# Reading a nanobody interface on rebeccamycin O-methyltransferase

The target is rebeccamycin O-methyltransferase from Negativicutes, possibly a single domain of it.

Target sequence: MERREIVHNAYAVVGQLSKGYDGMMKNESLLGRLANRFFWQLRGPRYESFVRQAFQGLPEDFSGTLLEVPVGTGVLSLPHYQKMKAAKIVCLDYSEQMLAQAMASPAARGLHHVAFVRGDVGKLQYCDGSFDCVLSLNGLHAFPNKMAAFRETYRVLKKGGTFTGCCYIKGQKRITDLFVRAFCVPMGFFTPPFDTAESLEERLRSMYREVKVTRTGAFAGFVCRK

Starting nanobody: EVQLVESGGGVVQPGGSLRLSCAASGFTFSDYNMYWYRQAAGIERELIAAILSGGRKVYVDSVKGRFTISRDNSENTMYLQMNSLRAEDTGLYYCARQGNIQLLDYPDDFFIWGQGTLVTVSS

The target site spans a helix face running from E96 to A104, strand segments K88 to V90 and V114 to V117, and nearby loops. The starting binder meets the helix mainly through CDR2 and the strands through CDR3. Numbering is sequential along each chain and follows no antibody scheme.

Every structure and shift in binding here comes from a computational model judging predicted interfaces, with nothing measured. Each step modifies the template, meaning the best design so far.

## 1. A50F and Q102V

Q: What would you expect A50F with Q102V to do to binding strength, if anything?

A: Weaken it, the model predicts, so the template stays. Binder A50 originally grazes target M103, while binder Q102 rests against target Y126. The variant cannot be placed reliably. A bulky ring may crowd the helix, or valine may fall short of Y126, but the two changes cannot be separated.

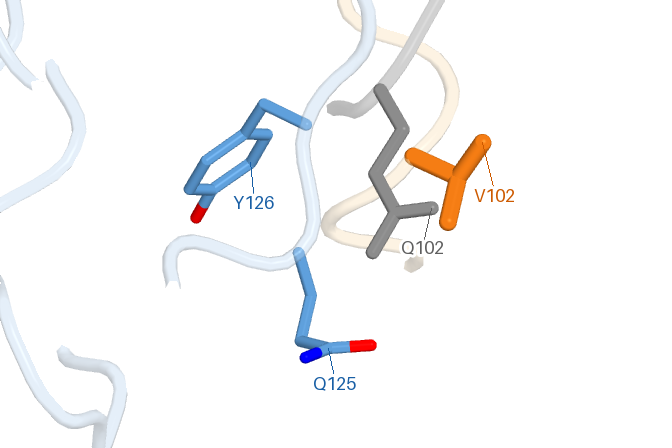
Q102V near target Q125 and Y126, with the old side chain gray, the new one orange and target residues blue. The close-ups each come from a single predicted structure, whose polar contacts are dashed; a bond that most other predictions lack is treated as absent in the text.

## 2. R56T and I101L

Q: Should I worry that R56T with I101L might wreck binding?

A: No, predicted binding improves greatly, and both changes enter the template. In CDR2, arginine lay along target E96, Q97 and A100. Threonine concentrates on E96, touching it and hydrogen bonding through both backbone and side chain. In CDR3, isoleucine only brushed target V117 and Y126, whereas leucine settles against A115 and V117. A short hydroxyl group suits a carboxylate and leucine suits a nonpolar strand surface, so either change or both may contribute.

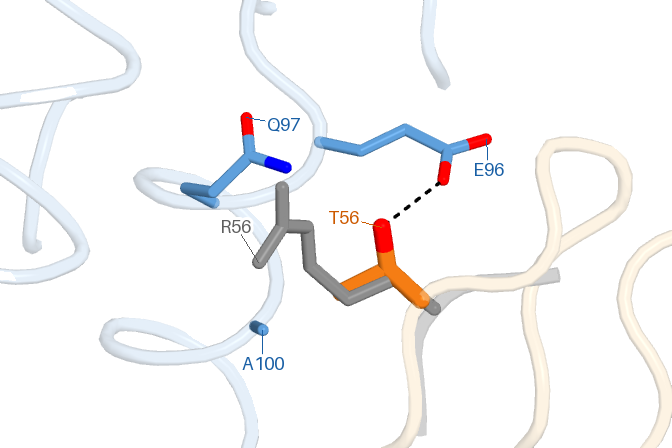
R56T beside target E96, Q97 and A100.

## 3. V58S and L104I

Q: Will V58S with L104I let the binder engage the target more strongly?

A: No, less strongly by prediction, and neither is kept. Binder V58 covers target A100, M103 and A104. Serine retains only A100, adding a hydrogen bond to its backbone. In CDR3, isoleucine keeps target F131, trades T65 for S130 and loses the backbone bond to K88. Binder A50 also gains contact with target M103. Reduced nonpolar cover at position 58 is a plausible cost, though it is not isolated.

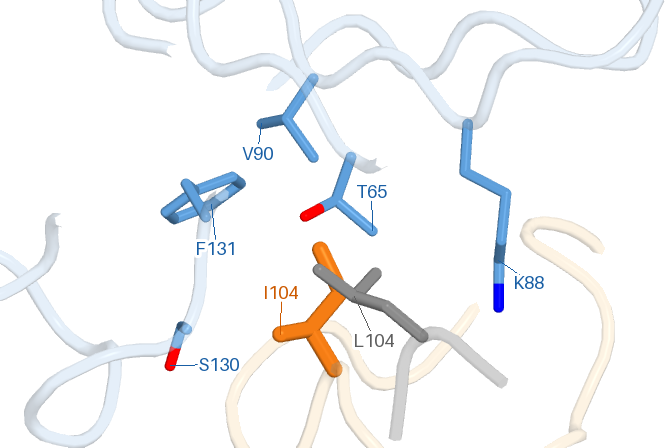
L104I among target T65, K88, V90, S130 and F131.

## 4. L52N and G54L

Q: What effect, if any, would you expect from L52N with G54L?

A: Much weaker predicted binding, so the template stands. In CDR2, L52 lies against target E96 and M103, and the backbone of G54 hydrogen bonds to E96. No dependable arrangement emerges for the variant. Asparagine may spoil the nonpolar contact, and leucine may not fit where glycine does.

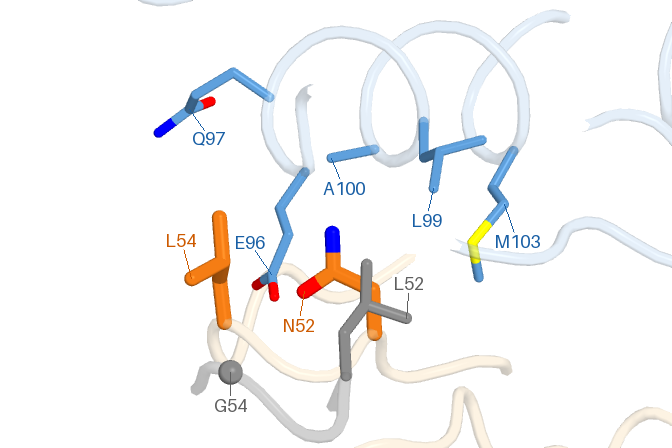
L52N and G54L by target E96, Q97, L99, A100 and M103.

## 5. L52N and V58I

Q: I'm worried that L52N with V58I might harm binding. Should I be?

A: Yes, binding is predicted to worsen sharply, and the pair is dropped. Binder L52 and V58 both touch target M103, together covering the helix from E96 to A104. The variant's placement is too uncertain to give new contacts. Isoleucine stays nonpolar, making asparagine the likelier culprit, although extra bulk at 58 could also matter.

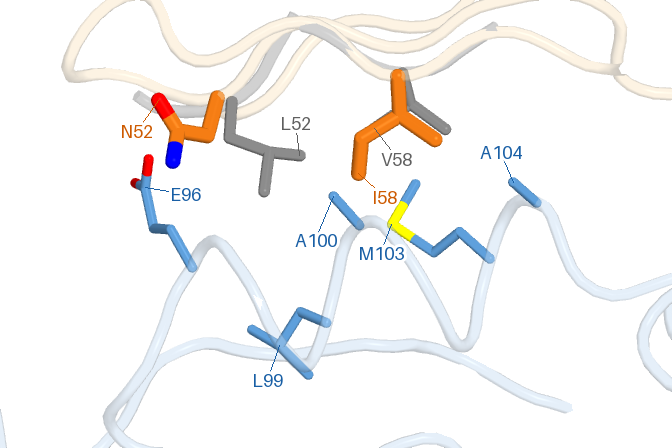
V58I and L52N, laid onto the earlier design's pose, near target E96, L99, A100, M103 and A104.

## 6. L52K

Q: Will L52K give the binder a firmer hold?

A: No, the modelled hold is far weaker, so leucine stays. This change alone leaves the binder without a trustworthy docked position. Lysine is long but ends in a charge, which presumably suits the space against target M103 and E96 much less well than leucine's branched hydrocarbon.

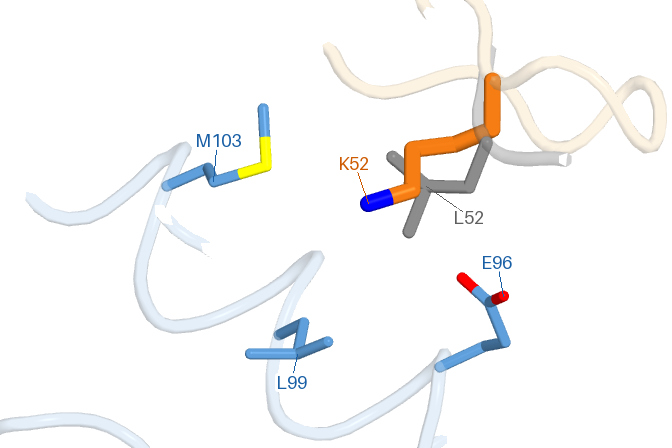
L52K next to target E96, L99 and M103.

## 7. F111R

Q: How would you expect F111R to affect binding, if at all?

A: It is predicted to strengthen it, and R111 joins the template. The CDR3 phenylalanine made only glancing contact with target H112. Arginine hydrogen bonds to the backbone of target H112 and V114. Its long side chain carries donors suited to backbone carbonyls, which probably serves better here than an underused ring.

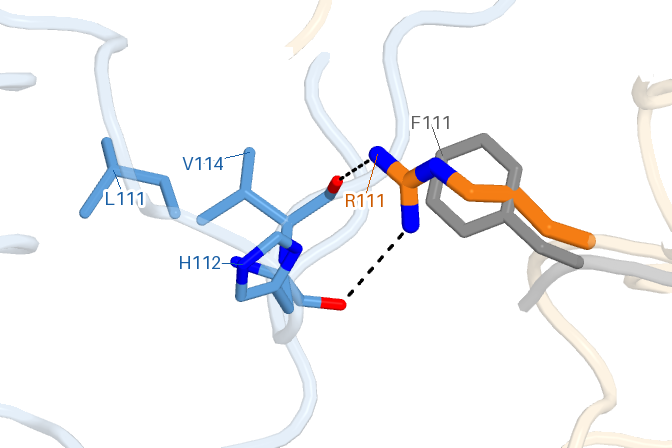
F111R with target L111, H112 and V114.

## 8. S53P

Q: Is there reason to fear that S53P will spoil binding?

A: No, predicted binding is about the same, and the template keeps serine. Either residue at this CDR2 position merely skims target E96. Elsewhere, binder N33 gains a hydrogen bond to the backbone of target F116, and binder L52 reaches target L99. The contacts do not explain why these additions bring no clear benefit.

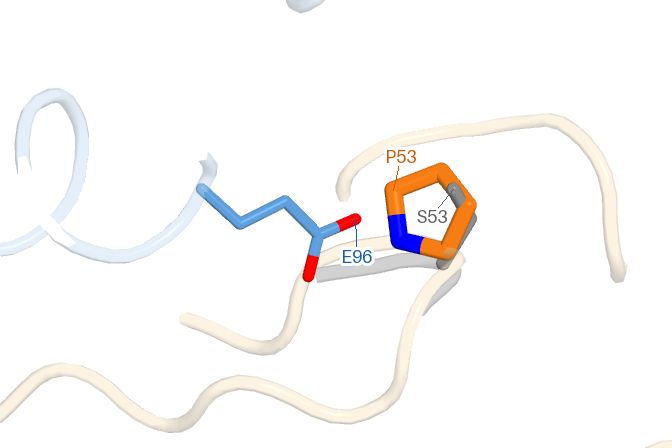
S53P near target E96.

## 9. L103G and L104V

Q: Will L103G with L104V make the binder engage more strongly?

A: No, about as strongly in the model, and neither is carried forward. Binder position 103 has no lasting target contact before or after. Binder L104 touches target V90 and F131 and bonds through its backbone to K88, all of which valine gives up. Binder Q102 also loses its bond to the backbone of target Q125. These contacts may be dispensable, or something unseen may offset their loss.

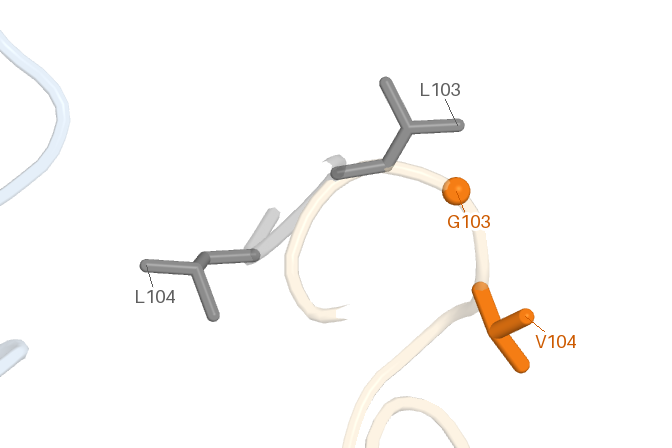
L104V and L103G, with the old binder laid onto the new pose and no target residue close enough to draw.

## 10. G54N and V58K

Q: What do you expect G54N with V58K to do to binding strength?

A: Reduce it greatly, according to the prediction, so both are discarded. Binder G54 bonds to target E96, and binder V58 sits on target A100, M103 and A104. The variant finds no reliable placement. A charge on that nonpolar patch could be responsible, as could a side chain where glycine had none.

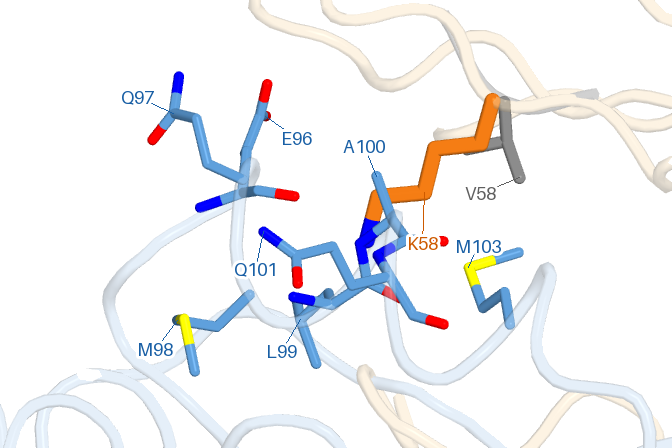
V58K, laid onto the earlier design's pose, along the target helix including E96, A100 and M103.

## 11. G54E and Y59L

Q: Should I be concerned about G54E with Y59L?

A: Yes, computed binding is far worse, and the template is unchanged. Binder Y59 hardly reaches target A104, while binder G54 supplies its backbone bond to target E96. The new complex is too uncertain to read. Glutamate could crowd or repel E96, though losing tyrosine might also disturb CDR2.

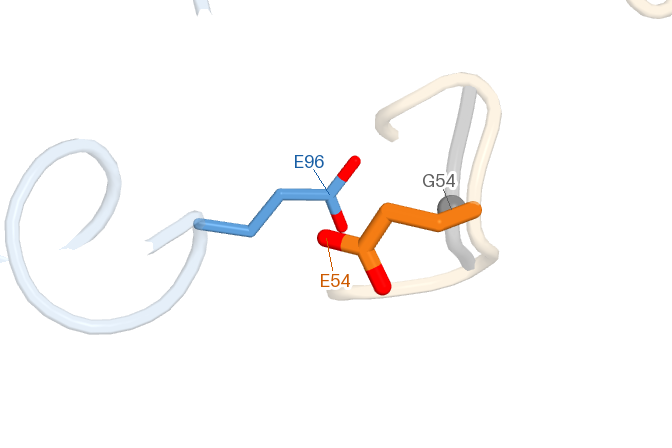
G54E, laid onto the earlier design's pose, beside target E96.

## 12. T56Y and D105E

Q: Will T56Y with D105E tighten the binder's grip?

A: No, the predicted grip loosens, and neither is adopted. Tyrosine leans on target E96 and Q97 but lacks threonine's hydrogen bonds to E96. In CDR3, either acid at 105 only brushes target K88. The lost bonds are the likelier explanation, although the changes are tested together.

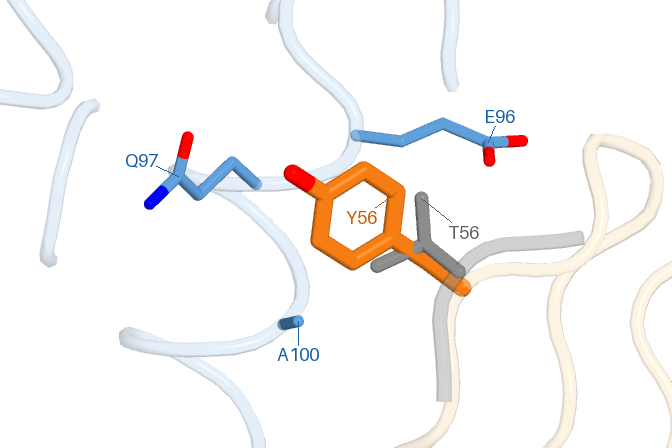
T56Y against target E96, Q97 and A100.

## 13. D105P and F110S

Q: What, if anything, should D105P with F110S do to binding?

A: The prediction is weaker binding, so the template holds. Binder F110 nestles among target K88, H113, V114 and A115, whereas serine makes no stable contact. Hydrogen bonds from binder L104 to target K88 and from binder R111 to target V114 also disappear. Proline gains target T65 and F131, and binder D108 meets target H112, but these gains apparently fail to cover the losses.

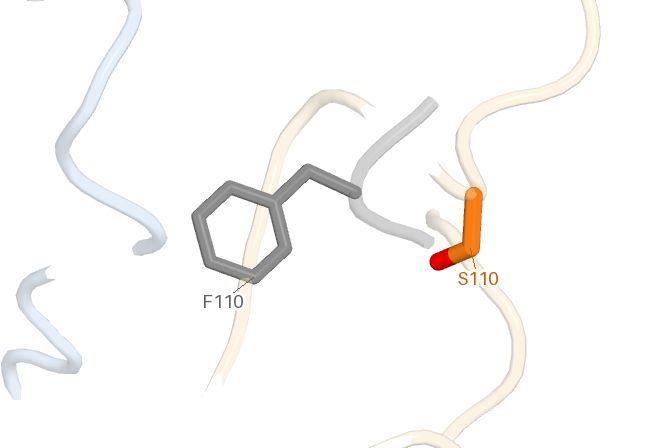
F110S, with the old binder laid onto the new pose and no target residue near enough to show.

## 14. T56H and Q98M

Q: Might T56H with Q98M wreck binding?

A: Yes, a large loss is predicted, and both are left out. Histidine touches target E96 and Q97 and still hydrogen bonds to E96, but threonine's backbone bond is gone. In CDR3, methionine contacts target A115, where glutamine had grazed F116 and V117. A ring at 56 may seat the loop less well, yet the contacts do not explain so large a drop.

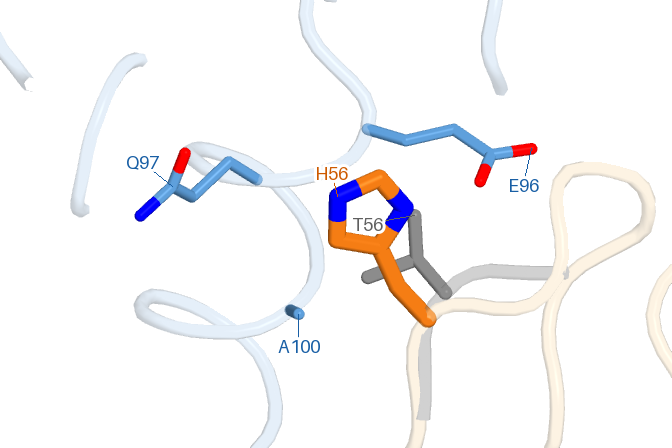
T56H alongside target E96, Q97 and A100.

## 15. L52N

Q: Will L52N alone let the binder engage more strongly?

A: No, far less strongly by prediction, so L52 remains. Without leucine against target E96 and M103, the model settles on no convincing complex. Asparagine, like lysine, probably lacks the nonpolar surface needed here. This change could therefore account for steps 4 and 5, leaving the effects of G54L and V58I unknown.

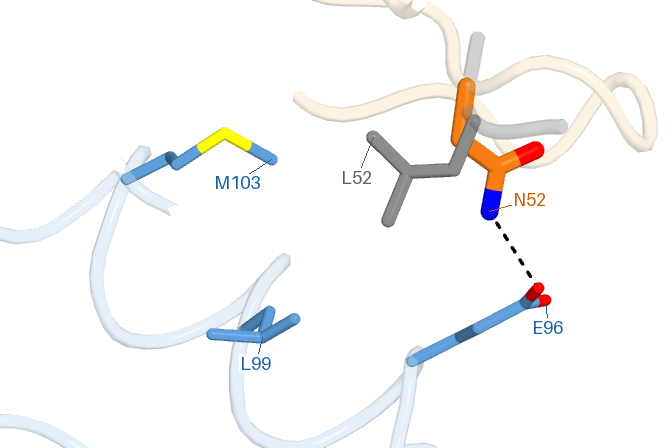
L52N near target E96, L99 and M103.

## What this target wants

The best design comes from step 7 and carries R56T, I101L and F111R. Its predicted binding is far better than the starting design's, and its interface is modelled with confidence.

Final sequence: EVQLVESGGGVVQPGGSLRLSCAASGFTFSDYNMYWYRQAAGIERELIAAILSGGTKVYVDSVKGRFTISRDNSENTMYLQMNSLRAEDTGLYYCARQGNLQLLDYPDDFRIWGQGTLVTVSS

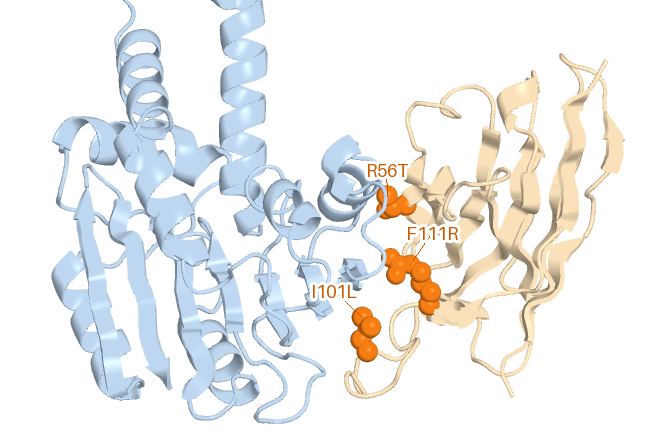
The whole final complex, with the target pale blue, the binder pale orange and side chains that differ from the start as orange spheres.

On the helix, the predictions favor nonpolar cover around target M103, most clearly from binder L52 and probably from V58. Beside target E96, they favor a compact hydrogen bonding residue, T56, with glycine retained at 54. Evidence for positions 54, 56 and 58 comes only from paired changes.

Along the strands, the favored design places binder L101 on target A115 and V117, and keeps the aromatic F110 against target K88 and H113 to A115. Binder R111, bonding to the target backbone, is the one gain shown in isolation. Binder Y35 and L47 also touch target M103, and binder E46 forms a salt bridge with target R109, but these positions are untested.

The predictions argue against polar or charged residues at binder position 52 and, less certainly, at 58. They also disfavor variants with a side chain at 54, a ring at 56 or serine at 110. Binder positions 53, 103 and 104 appear more forgiving.